Biochemist: A glutamate on an exposed loop of the target draws hydrogen bonds from both chains of our starting antibody Fv. The target is an AMP-binding enzyme from Nonomuraea angiospora, possibly just one domain of it.

Target sequence: MKDVVRRAGENVSCQEVEAVLRDQPGVLDAAVIPRPDPIRGEEVWAFLQVEEVPTQPHLVRERAEAVLRGAREALARHKLPRYVSLVDRFERTPTERIVKRRLAERGEQVPTYDFGERR

Starting Fv: VH: EVQLVQSGAEVKKPGESLKISCKGSGYTFTSFFIGWVRQMPGKGLEWMGVIKPRNSAKRYSPSFQGQVTISADKSISTAYLQWSSLKASDTAMYYCARNHEPDGDSSSFFALAVWGKGTTVTVSS VL: QSVLTQPPSASGTPGQRVTISCSGSSSISENASFYWYQQLPGTAPKLFIYRNDERPSGVPDRFSGSKSGTSASLAISGLRSEDEADYYCAASDDRRNGLVFGTGTKVTVL

The two are predicted to dock like this:
């Protein structure tokens, strides 16, 4: 099953979440991948392309919270990202689709906020 | 008809500020991106940056980062390019352009399909 | 020096095929997406090719684009006098985090 996060037995469409996230303040583009989770099976992990990626944790949190504040109006609670990573660019195919297969590794190396259960 | 209408020619002195405009019509302004392109007299095209009017997300070419400000007012379907202090080397034609396809997972904000006629900016003492 | 280098000029007679090269420097990613723009004298550029080989509506099919690695080519078959213009390649890639234009080629119809 392509482009789906299987969270607690529910299929969450990555495209649905990405479309909502692309509308949020300061987001140029967005990609969603699953992150393995011992309780839920997988969790929703969002990568947001932004103009300037903050390095200080409180600024990362503030950006992630602003994005989720808007996303809550359009997405059911179980579809909201648990993890929000910030990037300045994405690797893309020649047809300009985001290459997702290396995002998990990259996500370990970029500023990321974990909402935990309070998303 | 899909159009981008740019503000009129400008003649300025070094050190003056300037804000030029690009008004979109005939389409849903917030569904697309607006890019800015400079063409110095007798020279080629230079990409300056892009804005997403829906949410004000933007990106500058490294050559123009910190040199200009790109902005948009979606309530009047208008994008802007702004200098706080013009230089003689800013003398050029400035185009705004809209991308080809609506924002989506396969859209390209670099496929500049709809172009304004340009705004000539002349900066001389 | 230039990220995308094009020949300064190209020419042909009506009916001929003209090709324009666009050579990427080592700084261009293998995943680059290429575009071609036509600029008639005194006018704004017009998009002729995007995503390497796609034509927007209204661009004649005698214009075709192709990509090989970090280089691109525009072919104009059945050359017409109205094709006399400047042609710019452009590329976007993840290394650039943006768009870059080529040096431009003036096409003359003899």

Structural biologist: That glutamate is E96, numbering sequentially along each chain. Every structure and binding verdict here comes from computation, not experiment.

Biochemist: Heavy-chain A57, in CDR-H2, rests against target G26, V27 and L28. What does A57K do?

Structural biologist: It is predicted to be severely damaging, and no reliable pose emerges. A long, charged lysine probably cannot fit where a methyl group sits.

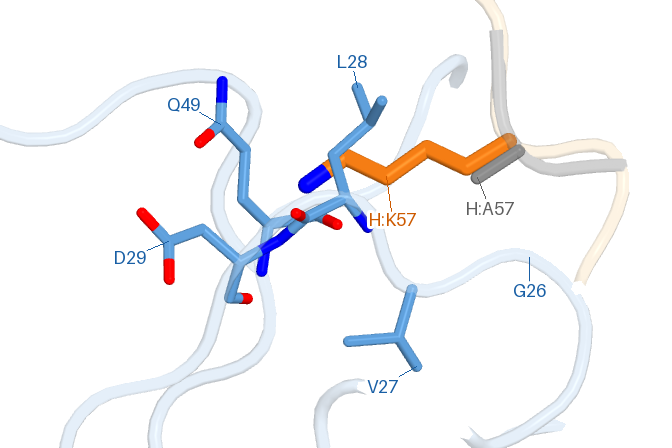
Heavy-chain A57K overlaid on the parent pose near target G26, V27 and L28, with the old side chain gray, the new one orange and target residues blue. Only one of the repeated predictions is pictured each time, with dashes for its possible hydrogen bonds; a bond that most other predictions lack is treated as absent in the text.

Biochemist: Heavy-chain S108, in CDR-H3, hydrogen-bonds to target E96. How about S108Y?

Structural biologist: The swap is predicted to be tolerated, without gain, so the parent sequence stays. Tyrosine lies against target R92 and E96, perhaps offsetting the lost bond.

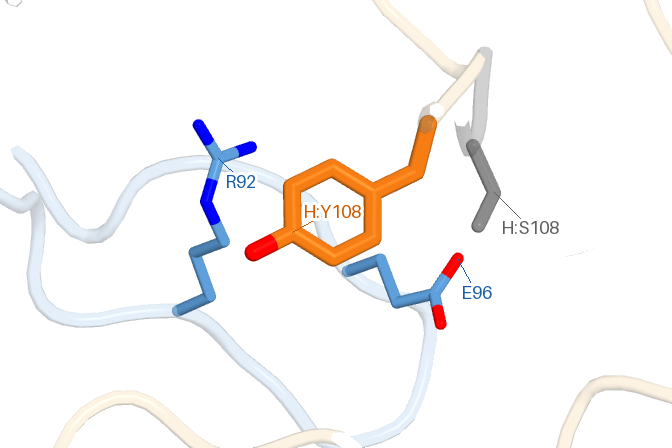
Heavy-chain S108Y with target R92 and E96.

Biochemist: Heavy-chain K52, in CDR-H2, bonds to the backbone of target R22, V27 and L28. And K52A?

Structural biologist: This candidate is far less likely to bind, by the model, and has no dependable placement. Lysine's ammonium group suits backbone carbonyls, and alanine presumably leaves them without a partner.

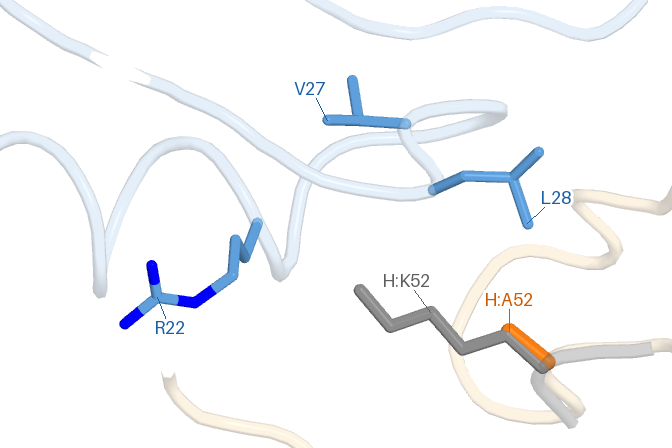
Heavy-chain K52A overlaid on the parent pose, with target R22, V27 and L28.

Biochemist: Heavy-chain F109, in CDR-H3, only grazes target R92. What happens with F109Q?

Structural biologist: It is predicted to be advantageous and enters the parent sequence. Glutamine makes no consistent target contact here, so the contacts leave the gain unexplained.

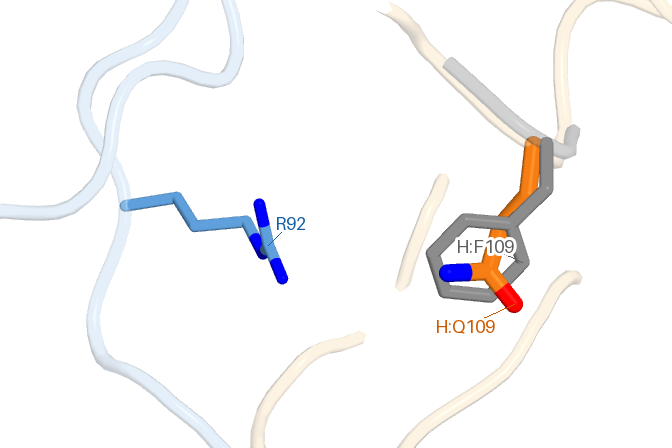
Heavy-chain F109Q with target R92.

Biochemist: What about heavy-chain G104D+D105G with light-chain S33L? G104 brushes target R22. D105 bonds to Q15 and forms a salt bridge with R22, though near the like-charged E18. S33, in CDR-L1, bonds to E96 and the P94 backbone.

Structural biologist: Together they are predicted to be very damaging. D104 finds no lasting partner, G105 makes only glancing contacts, and L33 meets P94 and E96 without hydrogen bonds. Light-chain S92 also loses its bond to E96. Depriving that carboxylate of donors may be costly, but no swap is isolated.

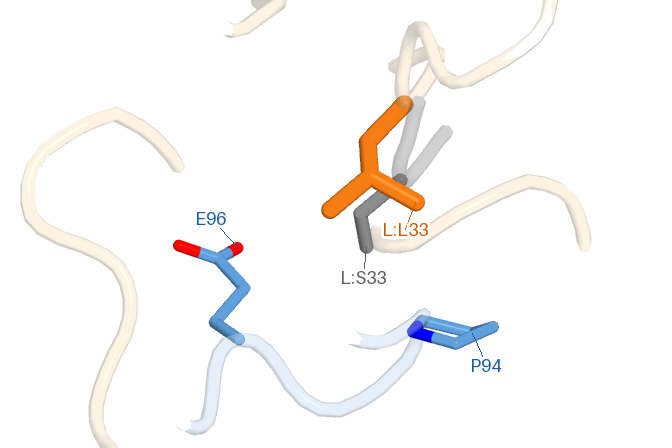
Light-chain S33L with target P94 and E96.

Biochemist: Light-chain N97, in CDR-L3, bonds to target Q49 and the D88 backbone and leans on R89. How does N97F fare?

Structural biologist: By the model, it is about as likely to bind, and the parent sequence is unchanged. Phenylalanine merely skims D88 and R89, suggesting that the asparagine's bonds are dispensable.

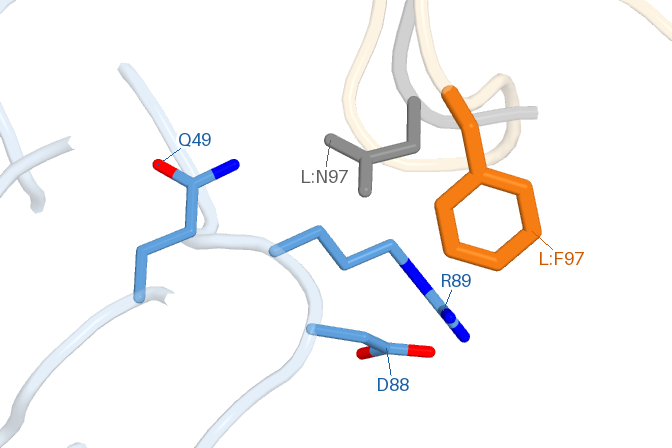
Light-chain N97F with target Q49, D88 and R89.

Biochemist: Take heavy-chain D105S with light-chain S92N+D94Q. D105 still engages target Q15 and R22, near E18. In CDR-L3, S92 bonds to E96, and D94 to R89 and the R92 backbone.

Structural biologist: This candidate is more likely to bind, by the model, and becomes the parent sequence. S105 just brushes target R22 and R97, N92 has no stable contact, and Q94 keeps the backbone bond to R89. Shedding negative charge near an acidic surface might outweigh the lost bonds, but the credit belongs to the set.

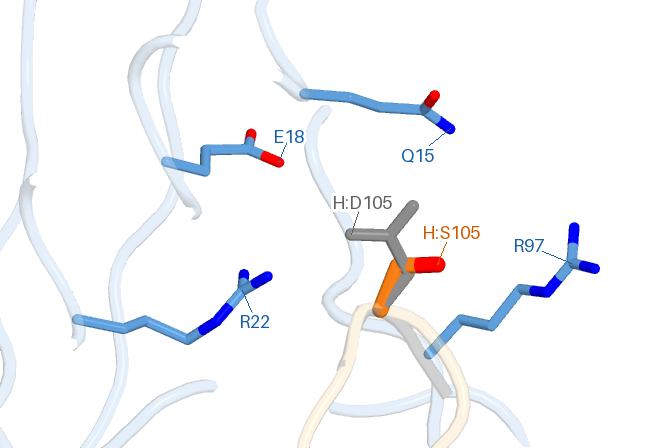
Heavy-chain D105S with target Q15, E18, R22 and R97.

Biochemist: Heavy-chain N55, in CDR-H2, bonds to the backbone of target R22, Q24 and V27. What of N55E?

Structural biologist: It is predicted to be highly damaging, with no trustworthy pose. Asparagine's amide can donate hydrogen bonds to carbonyls, whereas the longer glutamate cannot and probably repels them.

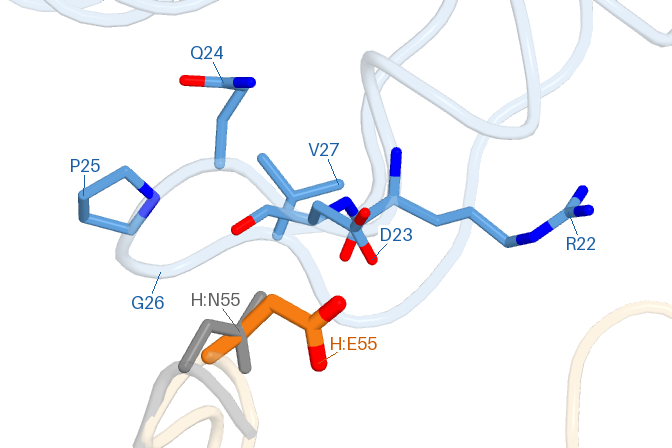
Heavy-chain N55E overlaid on the parent pose, with target R22 through V27.

Biochemist: And heavy-chain N55M+D103Y+S105D? N55 holds that same backbone, while D103 and S105 lightly touch target R22, and S105 also R97.

Structural biologist: By the model, binding is much less likely, and the complex cannot be placed with confidence. Methionine, like glutamate, lacks the amide, which makes N55M a suspect, though the other swaps may contribute.

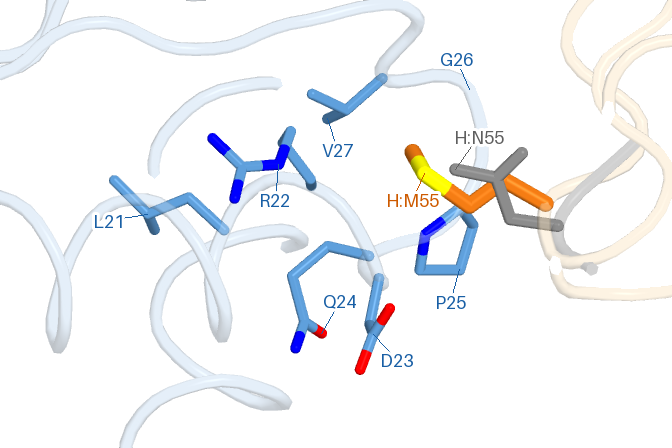
Heavy-chain N55M overlaid on the parent pose, with target L21 through V27.

Biochemist: Heavy-chain G104 has only its faint contact with target R22. What does G104Q bring?

Structural biologist: It is predicted to be tolerated, with no real change, and is not kept. Glutamine settles against R22, so there seems to be room but little to gain.

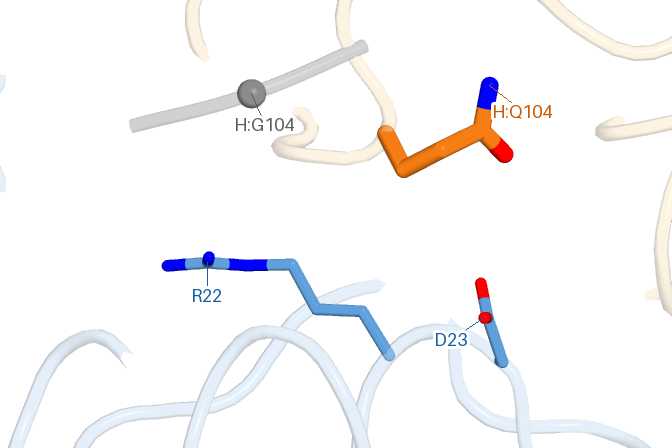
Heavy-chain G104Q near target R22 and D23, with the old binder overlaid on the new pose.

Biochemist: Light-chain N31, in CDR-L1, sits against target P94. How about N31K?

Structural biologist: That candidate is far less likely to bind, by the model. Lysine keeps the P94 contact and gains a salt bridge to target E91, but also approaches R101 and R102. Repulsion from those arginines may outweigh the new pairing.

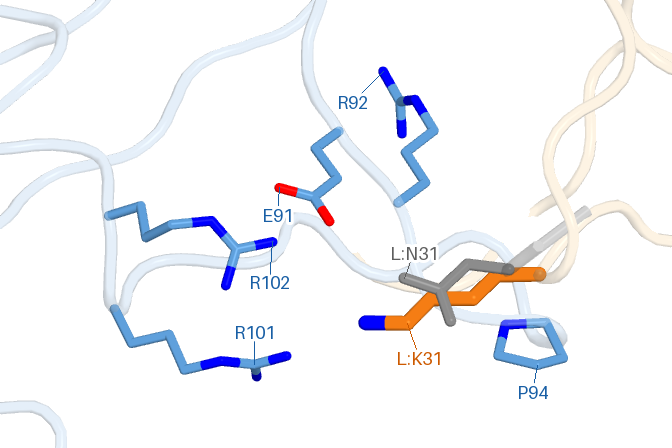
Light-chain N31K with target E91, P94, R101 and R102.

Biochemist: Consider heavy-chain K52I+Q109N with light-chain N97I. K52 bonds to the target backbone at R22, V27 and L28, Q109 has no regular partner, and N97 contacts D88 and R89.

Structural biologist: The combination is predicted to be strongly damaging and yields no credible pose. Losing the lysine is a plausible cause, given K52A, but the swaps cannot be separated.

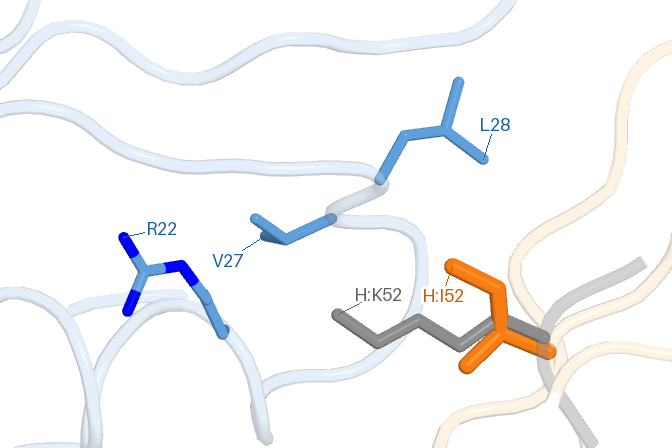
Heavy-chain K52I with target R22, V27 and L28.

Biochemist: Heavy-chain N99, at the base of CDR-H3, has no persistent target contact. What does N99T do?

Structural biologist: The swap is predicted to be advantageous and joins the parent sequence. Threonine stays off the target too, but heavy-chain S107 now bonds to E96 in place of S108, and S106 presses against it. Heavy-chain D103 does come near the like-charged target D23. The gain is probably indirect, through the loop's shape.

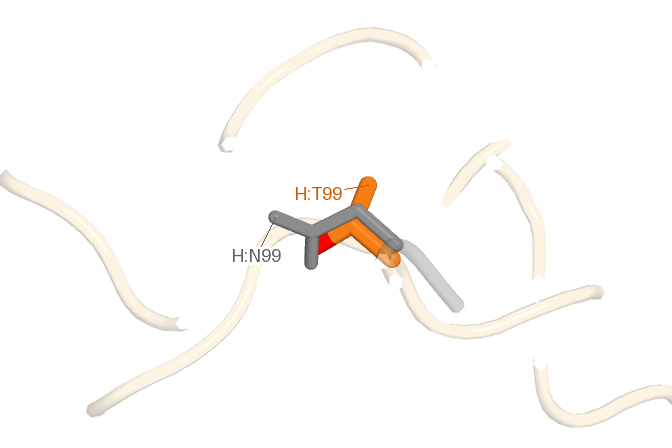
Heavy-chain N99T, with no target residue near enough to draw.

Biochemist: Back to light-chain S33, bonded to target E96 and the P94 backbone. What about S33W?

Structural biologist: By the model, this is much less likely to bind. Tryptophan keeps the P94 bond and covers T95 and E96, but neither it nor heavy-chain S107 bonds to E96. As with leucine, bulk appears to be a poor substitute for the small hydroxyl.

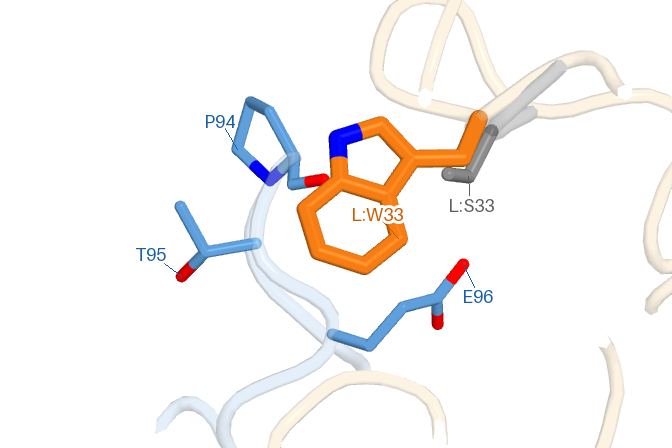
Light-chain S33W with target P94, T95 and E96.

Biochemist: And heavy-chain A57V, where alanine meets target G26, V27 and L28?

Structural biologist: Even this modest enlargement is predicted to be very damaging. Valine touches G26, L28 and E51 but not V27, while heavy-chain N55 stops packing against Q24, and Y60 against E51. Together with A57K, this suggests a tight fit.

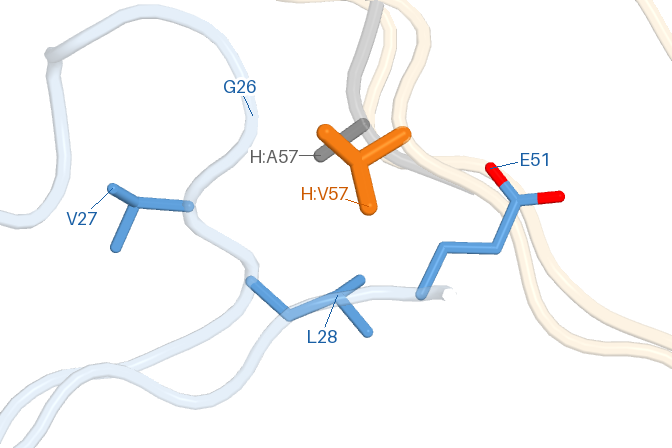
Heavy-chain A57V with target G26, V27, L28 and E51.

Biochemist: Which candidate comes out best overall?

Structural biologist: The one with heavy-chain N99T+D105S+F109Q and light-chain S92N+D94Q, which is far more likely to bind than the start, by the model. In its confidently predicted interface, heavy-chain Q109 now bonds to target Q49, and light-chain N92 to E96.

Final Fv: VH: EVQLVQSGAEVKKPGESLKISCKGSGYTFTSFFIGWVRQMPGKGLEWMGVIKPRNSAKRYSPSFQGQVTISADKSISTAYLQWSSLKASDTAMYYCARTHEPDGSSSSQFALAVWGKGTTVTVSS VL: QSVLTQPPSASGTPGQRVTISCSGSSSISENASFYWYQQLPGTAPKLFIYRNDERPSGVPDRFSGSKSGTSASLAISGLRSEDEADYYCAANDQRRNGLVFGTGTKVTVL

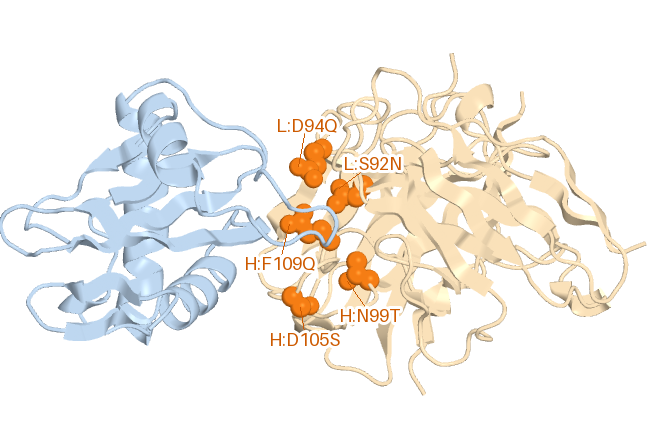
The whole final complex, with the target pale blue, the binder pale orange and side chains that differ from the start as orange spheres.

Biochemist: So what does this target want from a binder?

Structural biologist: The predictions favor hydrogen-bond donors at two patches. The target backbone from R22 to L28 suits heavy-chain K52 and N55, with a small A57 alongside. Target E96 suits neutral polar partners: light-chain S33, Y35 and N92, and heavy-chain S107. In CDR-H3, the model prefers threonine at 99 and glutamine at 109, while heavy-chain 104 and 108 and light-chain 97 accept the larger residues tried. Avoid removing the donors at heavy-chain 52 and 55, adding bulk at heavy-chain 57 or light-chain 33, or placing positive charge at light-chain 31, near target R101 and R102.